The target is a DUF6883 domain-containing protein from Prosthecobacter sp.

Target sequence: MKLPGSQDAIVEIEKLSDYSLSPDHPVGKHKARVFEASLGLRQDHAEEIQRRLLEAARTYECIATKLTPHGQHYEMDFMFTRAGKSALVRAVWIIRHGEKSPRLVTFHVL

Starting binder sequence: DKKQQKFIEKIKKLMPKAMKAYQKLKKKLKKKKKKGKPPEKPDPEELELILSALFTPIITPLEREQGDDQELEQLMAKMFDKMYKKMIKEVKA

Predicted complex (target, then binder):
């Protein structure tokens, strides 16, 4: 299915720069290491990755996964290619209760 | 408080998979040493990458559960920091 509200998707840059691509975050650093090893992605690529995720939201199909007290979650798996490296990645989205736009929860290499 | 306790229990339920994979790696390294082969430990950066890859499948389900709850974010960070430090100390020893 298409991600509901995909044209209005929200990717907070801080979830990339301060978490998933951050070498210093106590939890996010684990994802950041795998991103660097697999795709050469670093913290200073956060703006480029934000744009790529917004494009991905409009491009790829997703599945509805879990409804939590926070909202409806969706998973989107796609091949990410950059600078000659490729990896299958998963973006997780939420539409919070009472909202219409999907927000990025997290992004990681499979 | 009950929300935090349920979150702690979920972390404890998911973490044994990472610990099991880590213990298998540790046993393989000890077995090679006893057989007279030179010990072949990964360098510190490679070791940290391996441990991070073991943690990644656990992190995503927890992120869904925590949402934007800052108390749960801090709790997750604290628990993972403690567990990571313990695991890295044991492997580097």
């Amino acid at each position: 299915m298409k991600l509901p509200g995909s044209q209005d998707a929200i990717v907070e840059i801080e979830k990339l720069s301060d978490y998933s691509l951050s070498p210093d975050h106590p939890v996010g650093k684990h994802k950041a290491r795998v991103f660097e090893a697999s795709l050469g992605l670093r913290q200073d690529h956060a703006e480029e990755i934000q744009r790529r995720l917004l494009e991905a939201a409009r491009t790829y199909e997703c599945i509805a996964t879990k409804l939590t007290p926070h909202g409806q979650h969706y998973e989107m798996d796609f091949m990410f290619t950059r600078a000659g490296k490729s990896a299958l990645v998963r973006a997780v989205w939420i539409i919070r209760h009472g909202e219409k736009s999907p927000r990025l929860v997290t992004f990681h290499v499979l | 408080d009950k929300k935090q306790q349920k979150f702690i229990e979920k972390i404890k339920k998911l973490m044994p998979k990472a610990m099991k994979a880590y213990q298998k790696l540790k046993k393989k390294l000890k077995k090679k040493k006893k057989k007279g082969k030179p010990p072949e430990k990964p360098d510190p950066e490679e070791l940290e990458l391996i441990l991070s890859a073991l943690f990644t499948p656990i992190i995503t389900p927890l992120e869904r559960e925590q949402g934007d709850d800052q108390e749960l974010e801090q709790l997750m960070a604290k628990m993972f920091d403690k567990m990571y430090k313990k695991m890295i100390k044991e492997v580097k020893a």

All structures and effects on binding described here are computed predictions, not measurements.

## Step 1: positions 49 and 66

Q: The binder's second helix changes leucine 49 to isoleucine and glutamine 66 to aspartate. Leu49 rests against the target's Arg33, Val34 and Ala37, while Gln66 grazes its His70. May I ask whether this weakens the hold?

A: Yes, the predicted hold is greatly reduced, and no reliable bound arrangement emerges. Isoleucine branches nearer the backbone and may fit poorly, though either change could be responsible.

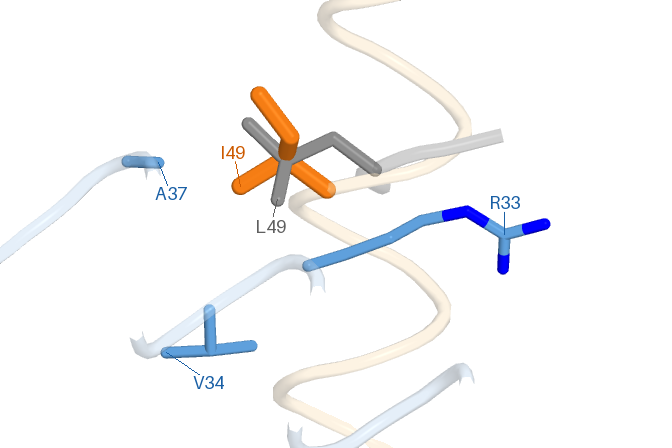
Leucine 49 to isoleucine beside target Arg33, Val34 and Ala37, with the old side chain gray, the new one orange and target residues blue. Each close-up shows one of several predicted models, with close polar atoms joined by dashes; the text goes by what most predictions agree on, which may be fewer bonds.

## Step 2: positions 59 and 65

Q: Should isoleucine 59 to lysine with glutamate 65 to aspartate be considered a gain-of-binding variant? Ile59 lies against target Val27, His30 and Lys31, and Glu65 makes a backbone hydrogen bond with target His70.

A: No, it loses much of its predicted binding and cannot be placed with confidence. A positive charge beside the target's Lys31 is a plausible cause.

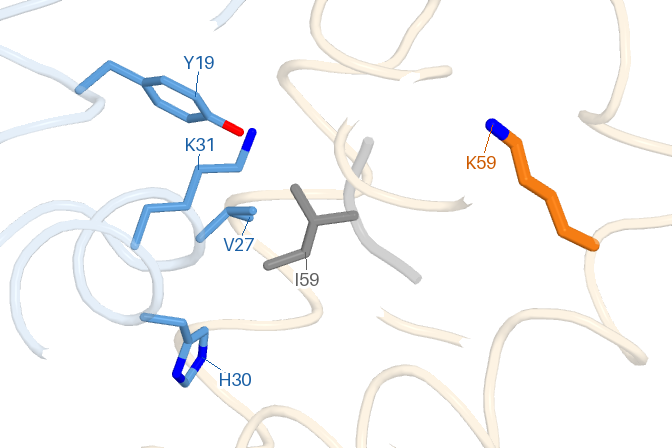
Isoleucine 59 to lysine, laid onto the earlier pose, near target Val27, His30 and Lys31.

## Step 3: positions 48 and 49

Q: Tell me plainly whether glutamate 48 to leucine with leucine 49 to valine helps or harms. Glu48 forms a salt bridge with target Arg33, beside the patch Leu49 covers.

A: It harms predicted binding severely, leaving the pose uncertain. Leucine cannot form a salt bridge, and valine may be too short to cover the patch.

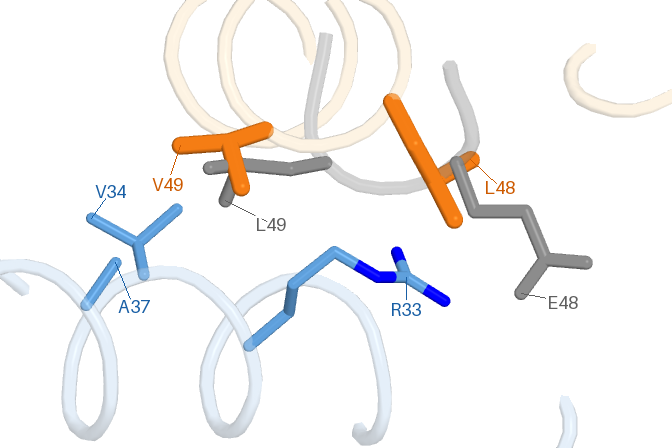
Glutamate 48 to leucine and leucine 49 to valine near target Arg33, Val34 and Ala37.

## Step 4: positions 66 and 67

Q: Is glutamine 66 to serine with glycine 67 to tyrosine better, worse or the same as the incumbent, the best design so far? Both old residues, where the second helix becomes a loop, only brush target His70.

A: Far worse in the prediction, with no dependable pose. Such light contacts do not explain the loss.

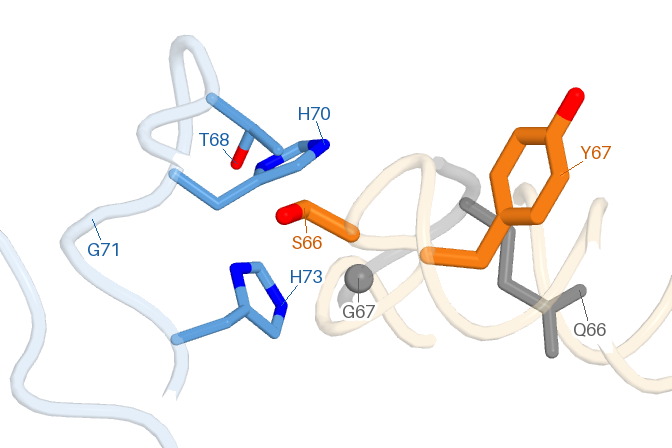
Glutamine 66 to serine and glycine 67 to tyrosine, laid onto the earlier pose, near target His70 and His73.

## Step 5: positions 52 and 59

Q: Do serine 52 to alanine and isoleucine 59 to tyrosine loosen the hold? Ser52 hydrogen-bonds to target His30 and Arg33, and Ile59 also meets His30.

A: Yes, the computed hold is much weaker, and the placement unreliable. Alanine lacks serine's hydrogen-bonding hydroxyl, and tyrosine may crowd a site suited to isoleucine.

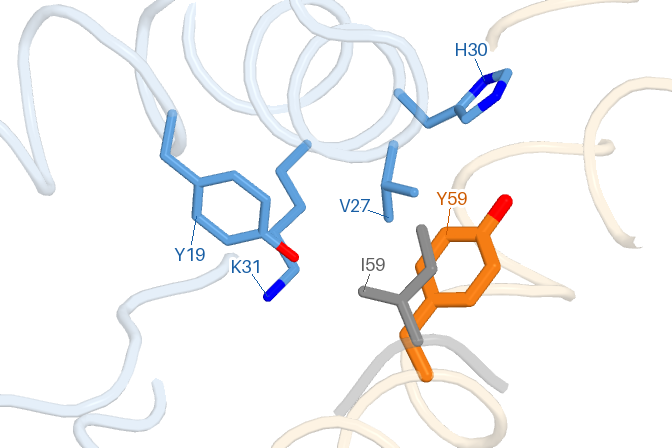
Isoleucine 59 to tyrosine near target Val27, His30 and Lys31.

## Step 6: positions 56 and 68

Q: Does threonine 56 to leucine with aspartate 68 to glycine count as a gain of binding? Thr56, in the second helix, touches target His108; Asp68, in the following loop, forms salt bridges with target Lys15 and Arg96.

A: Yes, it gains predicted binding and becomes the incumbent. Leu56 settles against the target's Lys31 and Val34, while Gly68 makes no lasting contact. The binder's Thr60 and Glu65 lose their hydrogen bonds to the target. Better nonpolar packing may outweigh these losses, or glycine may relax the loop.

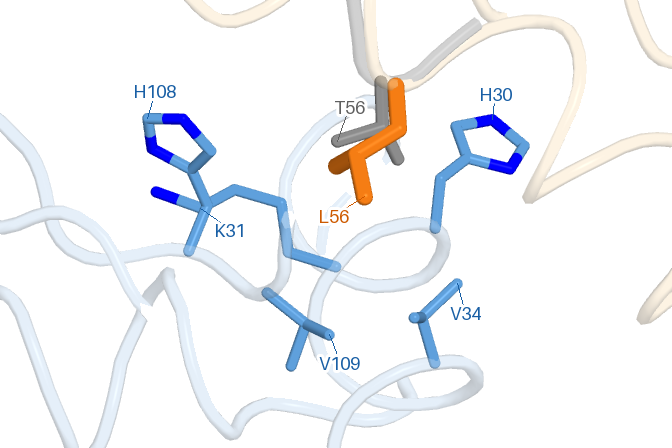
Threonine 56 to leucine near target Lys31, Val34 and His108.

## Step 7: positions 21 and 84

Q: Plainly, does alanine 21 to glutamate with tyrosine 84 to phenylalanine help or harm? Ala21, in the first helix, is off the interface. Tyr84, in the third, leans on target Lys29 and His30 and hydrogen-bonds to Arg33.

A: It harms predicted binding. Glu21 stays clear of the target, and Phe84 retains only the His30 contact, suggesting that tyrosine's hydroxyl matters.

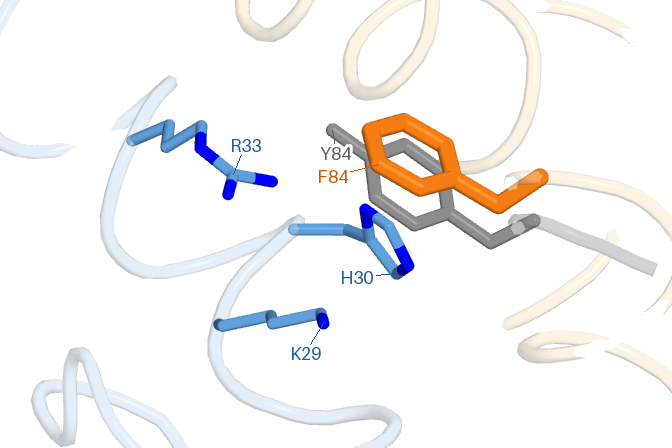
Tyrosine 84 to phenylalanine near target Lys29, His30 and Arg33.

## Step 8: positions 48 and 64

Q: How does glutamate 48 to aspartate with arginine 64 to lysine compare with the incumbent? Glu48 pairs with target Arg33. Arg64, in the second helix, pairs with target Glu75, touches His73 and Val92, and sits near the like-charged Arg90.

A: About the same in prediction, so the incumbent stays. Asp48 touches Arg33 without a salt bridge, and Lys64 keeps Glu75 and Val92. Binder Tyr84 loses its hydrogen bond, but new contacts, including a bridge from binder Glu73 to target Lys15, may compensate.

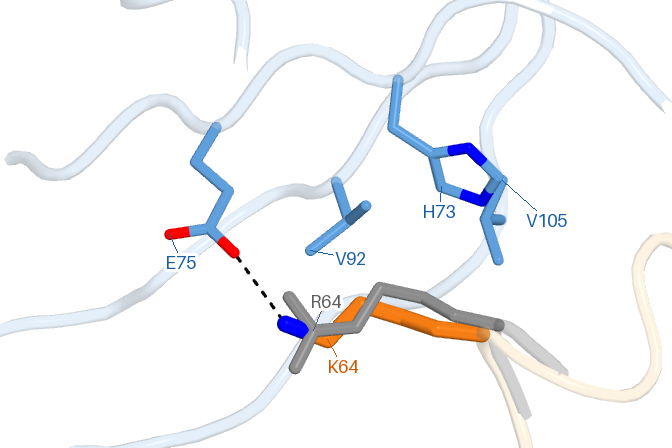
Arginine 64 to lysine near target His73, Glu75 and Val92.

## Step 9: positions 64 and 67

Q: Might I ask whether arginine 64 to lysine with glycine 67 to lysine reduces the hold? Arg64 meets target His73, Glu75 and Val92; Gly67 skims His70.

A: Yes, the modelled hold is reduced. Lys64 keeps only its Glu75 bridge, and Lys67 still just skims His70. Since Lys64 was tolerated in step 8, the added charge near the target's Arg96 is the likelier problem.

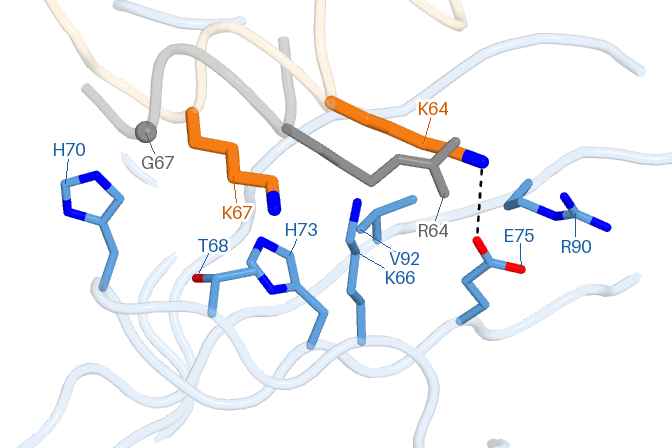
Arginine 64 to lysine and glycine 67 to lysine near target His70, His73, Glu75 and Val92.

## Step 10: positions 1 and 67

Q: Should aspartate 1 to asparagine with glycine 67 to tyrosine be considered a gain-of-binding variant? Asp1, at the binder's tip, has no steady target contact, and Gly67 hardly reaches target His70.

A: Yes, predicted binding rises, and both changes carry forward. Asn1 stays off the target. Tyr67 nestles against the target's His70, Ile94 and Val105, hydrogen-bonds to Arg96, and makes a backbone hydrogen bond with His70, which probably explains the gain. The same tyrosine appeared in step 4's losing variant, so its surroundings, now including Gln66 and Gly68, may be decisive.

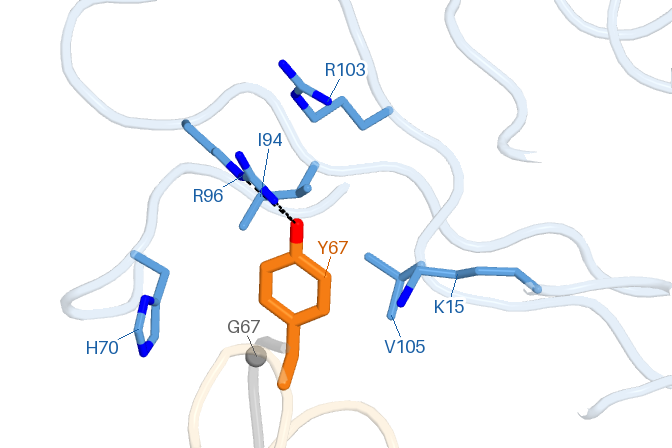
Glycine 67 to tyrosine near target His70, Ile94, Arg96 and Val105.

## Step 11: positions 61 and 76

Q: Tell me plainly: does proline 61 to glutamate with methionine 76 to phenylalanine help or harm? Pro61, within the second helix, has no regular target contact; Met76, in the third, rests on target Val27.

A: It helps predicted binding, giving a new incumbent. Phe76 keeps Val27, and Glu61 remains out of contact. Binder Glu65 gains a salt bridge with target Lys66, while Phe55, Ala77 and Phe80 of the binder give up some packing. Removing proline may steady the helix, or the ring may cover Val27 better.

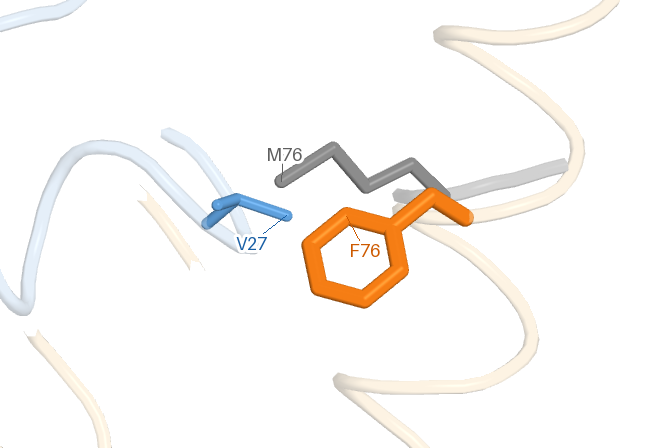
Methionine 76 to phenylalanine beside target Val27.

## Step 12: positions 63 and 84

Q: Is glutamate 63 to aspartate with tyrosine 84 to phenylalanine better, worse or the same? Glu63 hydrogen-bonds to target Tyr19 and Thr106 and bridges to Lys31; Tyr84 meets target Lys29, His30 and Arg33.

A: Worse, by prediction. The shorter Asp63 keeps its polar bonds but no longer lies against Lys31. Phe84 again retains only His30, so the missing hydroxyl may well contribute.

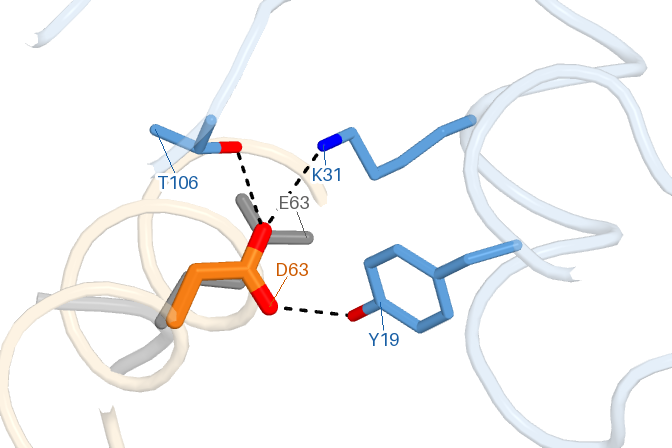
Glutamate 63 to aspartate near target Tyr19, Lys31 and Thr106.

## Step 13: positions 14 and 83

Q: Do leucine 14 to glutamine and methionine 83 to glutamine weaken the hold? These residues, in the first and third helices, have no steady target contact.

A: Yes, the predicted hold falls sharply. Neither glutamine engages the target, yet binder Tyr67 loses target Ile94 and its backbone bond with His70. Polar replacements may disturb the packing between the binder's own helices.

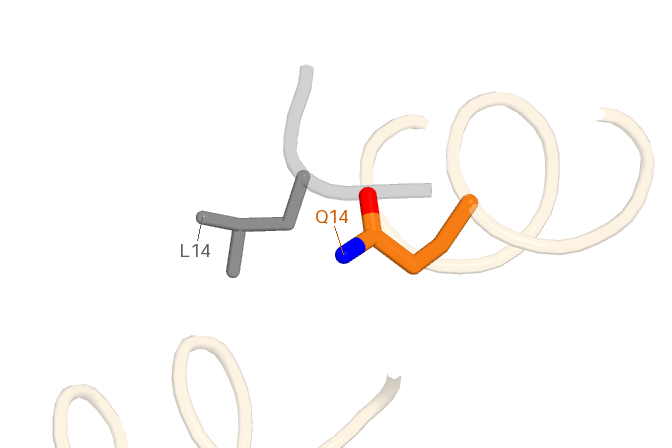
Leucine 14 to glutamine, with the old binder laid onto the new pose and no target residue close enough to draw.

## Step 14: positions 43 and 64

Q: Is aspartate 43 to lysine with arginine 64 to isoleucine a gain-of-binding variant? Asp43 sits in a loop off the interface, and Arg64 bridges to target Glu75.

A: No, it loses predicted binding heavily. Lys43 makes no lasting contact. Ile64 touches the target's His73 and Val92 but leaves Glu75 without its partner, suggesting that packing cannot replace the charge.

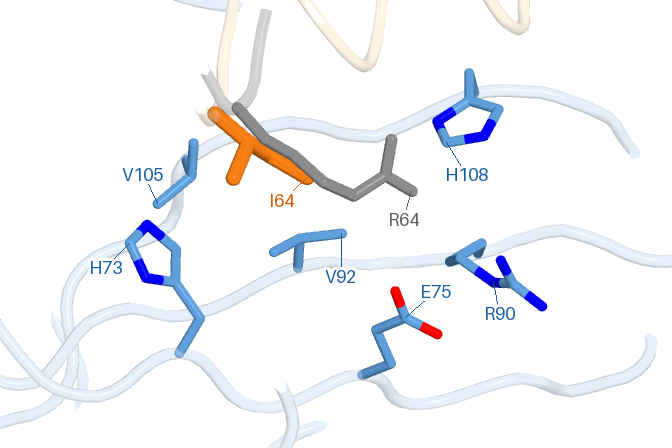
Arginine 64 to isoleucine near target His73, Glu75 and Val92.

## Step 15: positions 5 and 81

Q: Does glutamine 5 to lysine with aspartate 81 to serine help or harm? Gln5 is off the interface; Asp81, in the third helix, touches target Pro26 and pairs with Lys29.

A: Neither, really: predicted binding is about level, and the incumbent stays. Lys5 remains out of contact, and Ser81 only grazes Pro26, so the lost salt bridge seems dispensable.

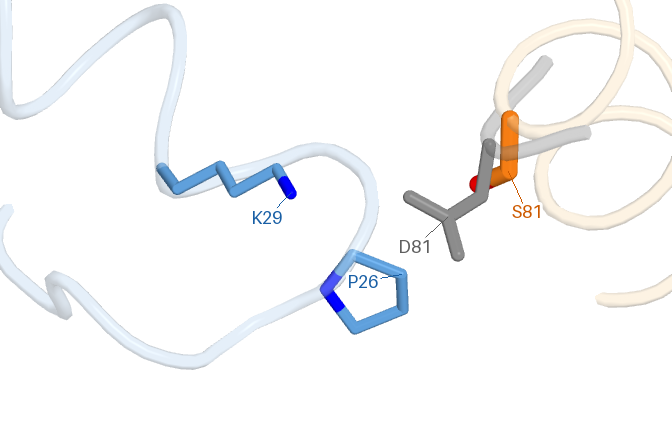
Aspartate 81 to serine near target Pro26 and Lys29.

## Step 16: positions 77 and 80

Q: Can you tell me how alanine 77 to arginine with phenylalanine 80 to alanine compares with the incumbent? In the third helix, Ala77 brushes target Pro26 and Val27, and Phe80 lies on target His30.

A: It is predicted to be far worse. Neither new residue keeps a steady contact, binder Asp81 loses its partners, and binder Tyr67 loses packing with target His70. Removing the ring or adding a bulky charge may unseat the helix.

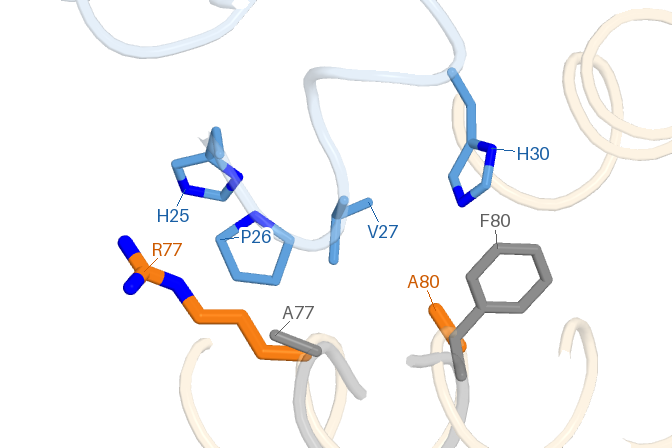
Alanine 77 to arginine and phenylalanine 80 to alanine near target Pro26, Val27 and His30.

## What the target wants

The best design combines the changes from steps 6, 10 and 11, and is predicted to bind far better than the start, with a confidently modelled interface.

Final binder sequence: NKKQQKFIEKIKKLMPKAMKAYQKLKKKLKKKKKKGKPPEKPDPEELELILSALFLPIITELEREQYGDQELEQLFAKMFDKMYKKMIKEVKA

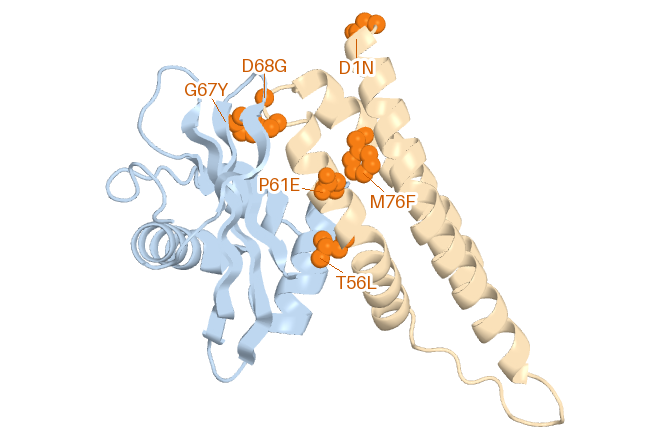
The final complex, with the target pale blue, the binder pale orange and side chains that differ from the start as orange spheres.

Because changes came in pairs, individual roles are inferred. The predictions favor nonpolar Leu49, Leu56 and Ile59 along the target's surface from Val27 to Ala37, flanked by aromatic Phe76 and Phe80. They favor Glu48, Ser52 and Tyr84 as polar partners for target Arg33, Glu63 for target Tyr19, Lys31 and Thr106, and a positive residue at 64 for target Glu75. Tyr67, followed by glycine, extends the interface to target His70, Ile94, Arg96 and Val105.

They disfavor isoleucine or valine at binder position 49, lysine or tyrosine at 59, lysine at 67, an uncharged 64, and removing the ring at 80 or the hydroxyl at 84. Leu14 and Met83 also appear worth keeping nonpolar, although neither steadily touches the target.